Client: A phenylalanine on one of the target's helices sits amid a cluster of binder side chains. The target is a KTSC domain-containing protein from Solirubrobacter, and the design is a 94-residue minibinder.

Target: MTTSTTSTRELAHRRNDGLDIRLLWDAETDRVRVALHDAKTGEGFEVEVGPGERALDVFHHPFAYAAFRDAARKRSREYAGAA

Starting binder: NNREEELRLKVELLKAALEDLKYLIDNEYIIDAMGAIDLIEQIFDELKDAKEFREEIEKLRKEFRKLVNQFKKLKKKKEREKAESEEEEEEQQQ

Here is the predicted structure of the unmutated complex.
Amino acid sequence: MTTSTTSTRELAHRRNDGLDIRLLWDAETDRVRVALHDAKTGEGFEVEVGPGERALDVFHHPFAYAAFRDAARKRSREYAGAA
Amino acid sequence: NNREEELRLKVELLKAALEDLKYLIDNEYIIDAMGAIDLIEQIFDELKDAKEFREEIEKLRKEFRKLVNQFKKLKKKKEREKAESEEEEEEQQQ
Repeated sequence: MTTSTTSTRELAHRRNDGLDIRLLWDAETDRVRVALHDAKTGEGFEVEVGPGERALDVFHHPFAYAAFRDAARKRSREYAGAA
Repeated sequence: NNREEELRLKVELLKAALEDLKYLIDNEYIIDAMGAIDLIEQIFDELKDAKEFREEIEKLRKEFRKLVNQFKKLKKKKEREKAESEEEEEEQQQ
């Protein structure tokens, strides 16, 4: 499954304000994600494009979708209680 | 009731986007801050007729206005710094 890096294709790429942001498509799984690297902190994150989300929306708003994902996780934990 | 649940999710996204905008302004991520402002304006437009969350939406709109003012100050700061950085770049190329 992960023996070939050519299964992942870069659909878009932008660099601004020290951020390097790429839109990636895994052709085998048909999954799309946005990968961000922040030169100011040396850190990064990835956000998958989920159901009902548009790839270009996530690519242009990676921080907002990451924060929205965190808010959704908080709601799920509150519903499930202490697991 | 699907309409009320849909509106609540939009309010939650709006809250997340406002926190995100604050972060982006603080770190001077201008391009992404501009994108966040556009997203927030779109969400407010989608909520313009939502009476169920009126008080909360008004509170968030006041917060957004403060952040837009901070963003305008940031843009003026960056314009000043760009002129100064061009001078420093000449010095750093030595």

Consultant: That is target Phe63, met by the binder's first helix. All structures and binding effects here are inferred by computation, not measured.

Client: What does Q93N do?

Consultant: The calculation is indifferent to it, so the starting design remains the incumbent. Neither glutamine nor asparagine at this third-helix position keeps in contact with the target.

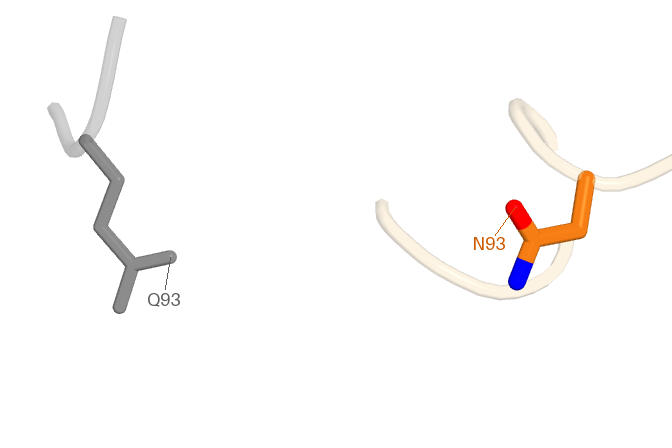
Q93N, with the old binder laid onto the new pose and no target residue near enough to draw; close-ups show old side chains gray, new ones orange and target residues blue. Only one of the repeated predictions is pictured each time, with dashes for its possible hydrogen bonds; some don't hold up in repeat predictions, and the text doesn't count them.

Client: And I30V?

Consultant: Predicted stability is about the same, and Ile30 stays. This second-helix residue hydrogen-bonds to target Asp17 through its backbone, which valine also does.

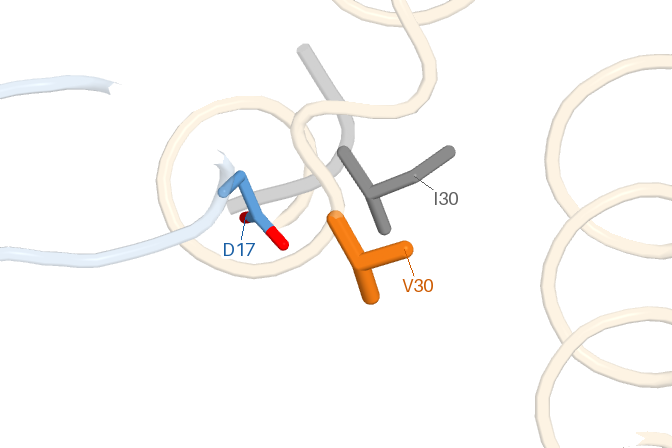
I30V beside target Asp17.

Client: What about L39F?

Consultant: It is strongly favored by the calculation and becomes the incumbent. On the second helix, leucine rests against target His61, while phenylalanine reaches Tyr65 too. A broad ring probably suits these aromatic neighbors, even though binder Gly35 loses its backbone hydrogen bond to His61.

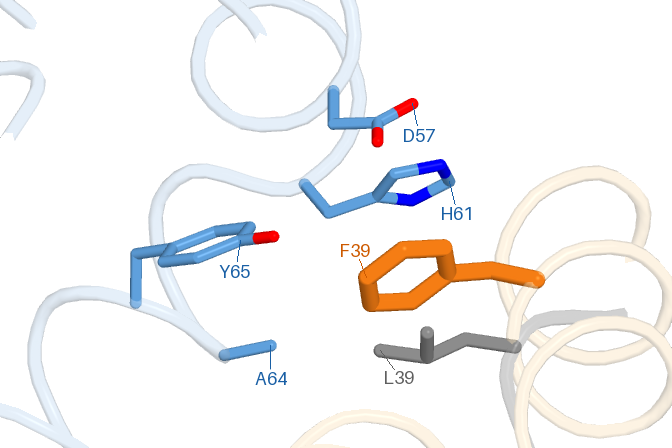
L39F with target Asp57, His61, Ala64 and Tyr65.

Client: How does D32Q/F39T fare?

Consultant: This mutant is predicted to destabilize the complex greatly. Binder Asp32 had a salt bridge to target Arg14 and a hydrogen bond to Asn16. Its charge and the Phe39 ring go together, and the mutant cannot be placed reliably, so its contacts and each mutation's share are unknown.

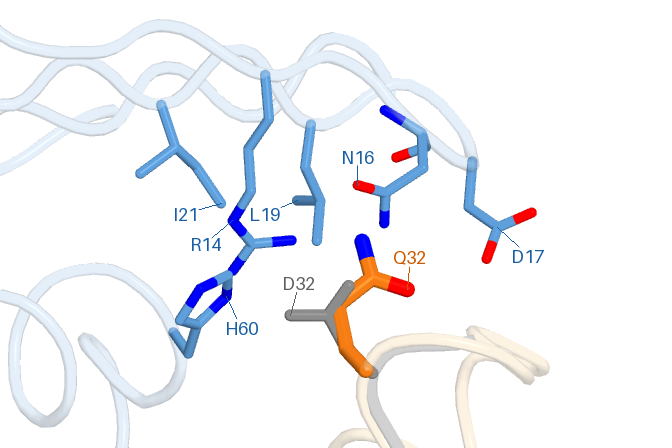
D32Q laid onto the earlier pose, with target Arg14, Asn16, Asp17 and His60.

Client: What happens with G35S/Q42R?

Consultant: The pair is predicted to stabilize the complex, and both second-helix mutations carry forward. Gln42 had no lasting partner, whereas arginine forms a salt bridge with target Asp57, despite the positive Arg54 nearby. Gly35 grazed target His61, and serine grazes His60 as well. The salt bridge is a plausible cause, but is not isolated.

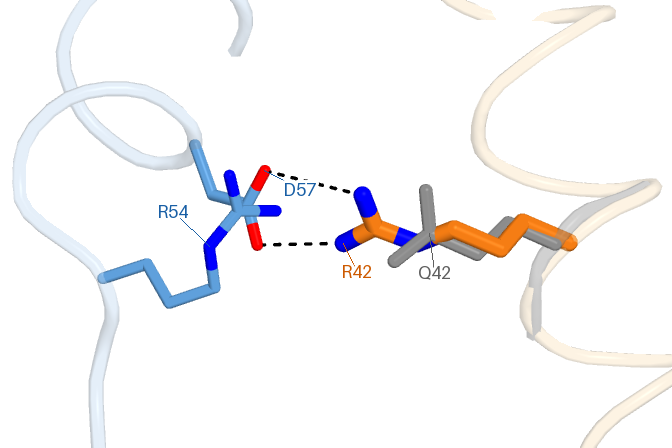
Q42R with target Arg54 and Asp57.

Client: And F39H?

Consultant: The calculation strongly disfavors it. Histidine still meets target His61 and Tyr65, but lacks the Asp57 contact that Phe39 makes in the incumbent. A ring alone seems insufficient; phenylalanine's size and hydrophobicity probably matter.

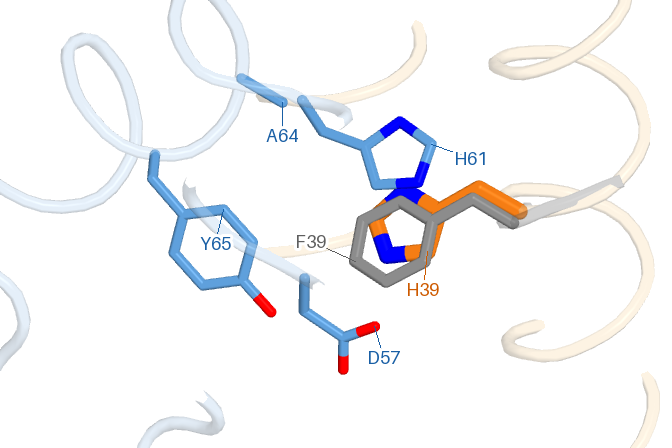
F39H among target Asp57, His61, Ala64 and Tyr65.

Client: What of L9Y/A16Y, on the first helix?

Consultant: A large destabilization is predicted. Leu9 only brushed target Phe68; tyrosine lies against it and hydrogen-bonds to Glu53. Tyr16 keeps alanine's contacts with target Ala67 and Phe68 and adds Ala71. However, binder Glu12 loses its salt bridge to target Arg75. The added bulk may fit poorly despite the new contacts.

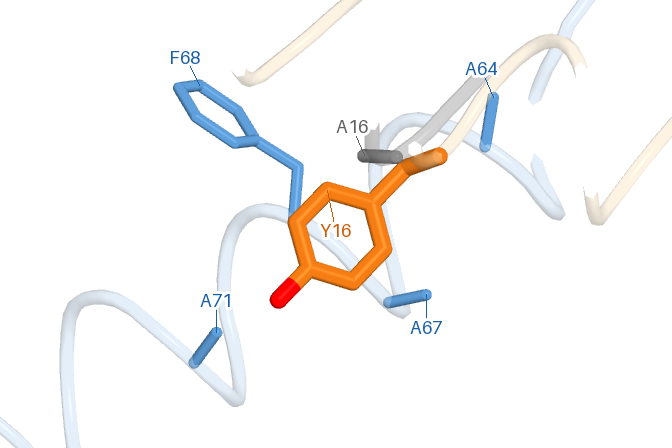
A16Y with target Ala64, Ala67, Phe68 and Ala71.

Client: How about S35H?

Consultant: It is heavily disfavored by the calculation. Serine and histidine both merely skim target His60 and His61, so the contacts do not explain the result.

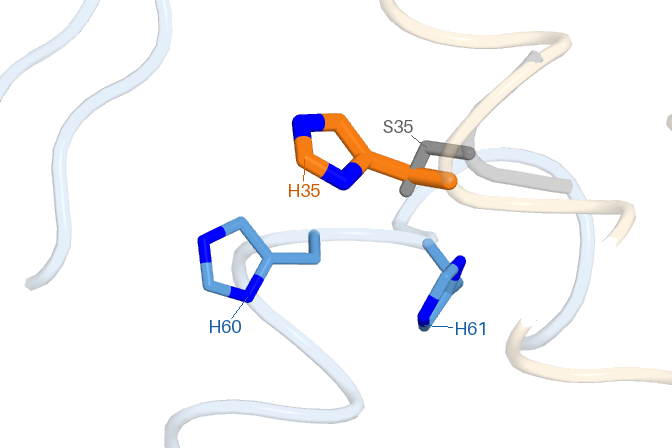
S35H beside target His60 and His61.

Client: And E12F/L13Q?

Consultant: Together they are predicted to destabilize the complex severely. Glu12 touched target Phe68 and paired with Arg75; phenylalanine only leans on Arg75. Leu13 met target Tyr65 and Phe68; glutamine keeps only Phe68. The binder also shifts, trading contacts elsewhere. Putting a polar group on this aromatic patch may be costly, though either mutation could be responsible.

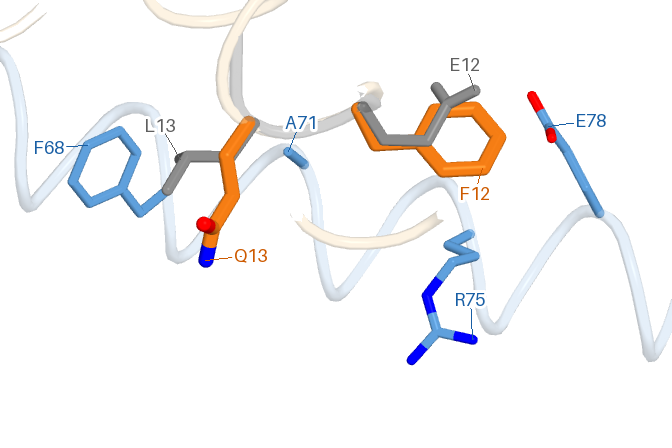
E12F/L13Q, with the old binder laid onto the new pose, near target Phe68, Ala71, Arg75 and Glu78.

Client: What does Y23H do?

Consultant: The calculation favors it, making this mutant the incumbent. Both rings sit against target Phe63 from the first helix, so the contacts offer no clear reason for the gain.

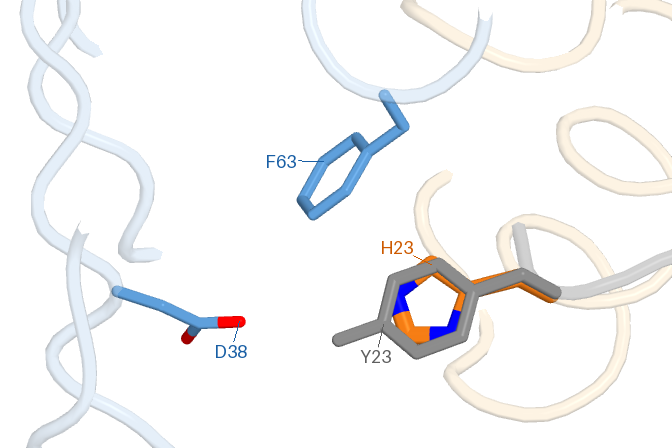
Y23H with target Asp38 and Phe63.

Client: What about I30N/S35H?

Consultant: This pair is disfavored by the calculation. Asn30 preserves the backbone bond to target Asp17, but binder Ile31 comes away from target Asn16. His35 brushes only His61, where serine also reached His60. S35H was costly alone and may contribute here.

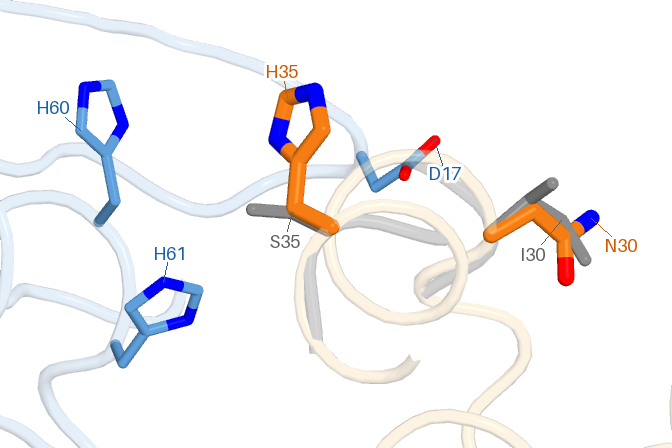
I30N/S35H with target Asp17, His60 and His61.

Client: And H23I/Y29I?

Consultant: The prediction is a much less stable complex. Position 23 loses target Phe63. In the binder's loop, Tyr29 lay against target Asp17, Leu19 and Lys40 and hydrogen-bonded to Asp38; isoleucine, shorter and without a hydroxyl, hardly reaches Asn16 and Asp17. Binder Leu24, Asn27 and Ile30 lose contacts too, suggesting that the whole region loosens.

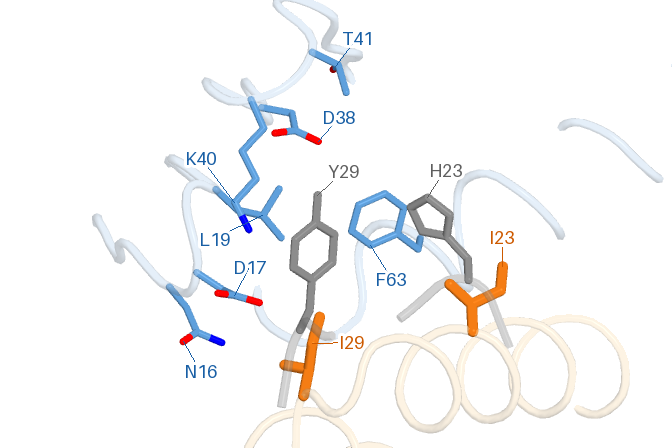
H23I/Y29I with target Asn16, Asp17, Leu19, Asp38, Lys40 and Phe63.

Client: How does L24E come out?

Consultant: It is strongly disfavored by the calculation. Leucine presses against target Phe63, while glutamate finds no steady partner. Binder Asp20 and His23 also leave that ring, and Asn27 loses its bond to target Lys40. A nonpolar side chain here appears to hold the cluster together.

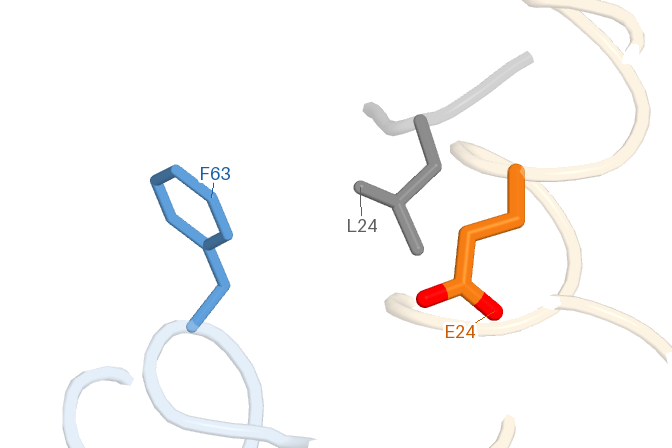
L24E beside target Phe63.

Client: And N27D?

Consultant: It is predicted to destabilize the complex. Asn27, ending the first helix, makes a backbone hydrogen bond to target Lys40, which aspartate scarcely contacts. Opposite charges need not pair, and a side-chain change can apparently disturb a backbone bond.

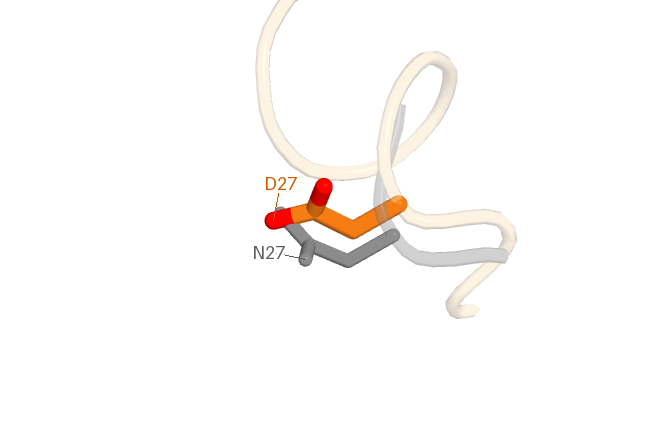
N27D, with no target residue near enough to draw.

Client: What happens with Y29H/F39L?

Consultant: The calculation disfavors it by a wide margin. His29 retains tyrosine's contacts and adds a hydrogen bond to the backbone of target Asp17. Leu39 keeps target His61 but gives up Asp57 and Tyr65. Reversing the earlier gain at 39 is the likelier cause, although His29 is untested alone.

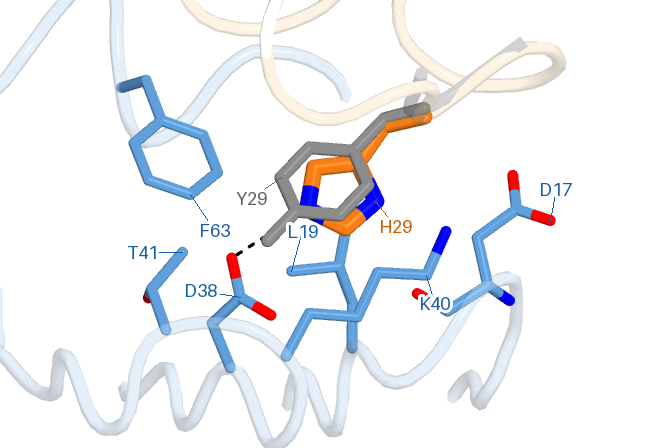
Y29H with target Asp17, Leu19, Asp38 and Lys40.

Client: And E12N/D20A?

Consultant: This mutant is predicted to stabilize the complex and becomes the incumbent. Asn12 keeps target Phe68 but drops the Arg75 salt bridge, and binder Asp32 loses its hydrogen bond to target Asn16. Ala20 touches target Phe63 and Ala64, as aspartate did. Removing a charge from that nonpolar surface may help, but the mutations' effects cannot be separated.

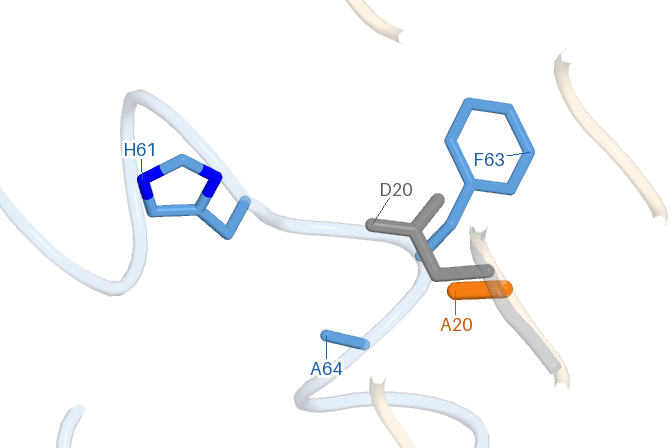
D20A with target His61, Phe63 and Ala64.

Client: Which design is best overall?

Consultant: The one carrying E12N/D20A/Y23H/G35S/L39F/Q42R. The calculation strongly favors it over the start and models its interface with confidence.

Final binder: NNREEELRLKVNLLKAALEALKHLIDNEYIIDAMSAIDFIERIFDELKDAKEFREEIEKLRKEFRKLVNQFKKLKKKKEREKAESEEEEEEQQQ

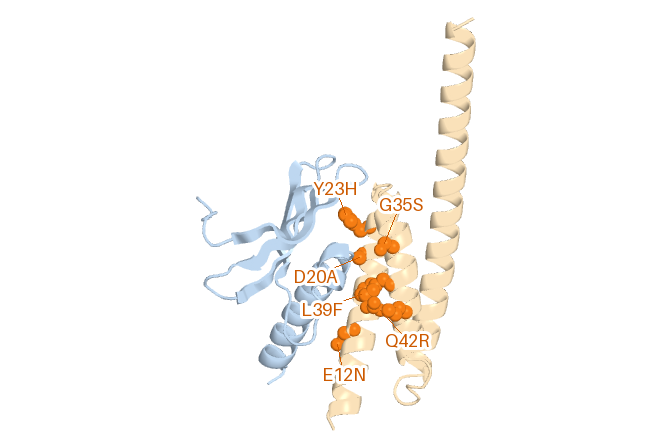
The final complex, with the target pale blue, the binder pale orange and side chains that differ from the start as orange spheres.

Client: So what does this target want from a binder?

Consultant: The predictions most clearly favor phenylalanine at binder position 39, against target His61 and Tyr65. Around target Phe63 they favor nonpolar Leu24 and histidine at 23. Evidence from paired mutations supports small Ala20 there, Asn12, Leu13 and Ala16 along target Phe68, and a hydrogen-bonding ring such as Tyr29 toward target Asp38. The favored design also pairs Asp32 with target Arg14 and Arg42 with target Asp57, while the backbone at 30 and 31 holds target Asp17.

They argue against glutamate at 24, aspartate at 27, histidine at 35 and smaller or more polar residues at 39, and, less separably, against tyrosines at 9 and 16. Extra contacts alone do not ensure better predicted binding.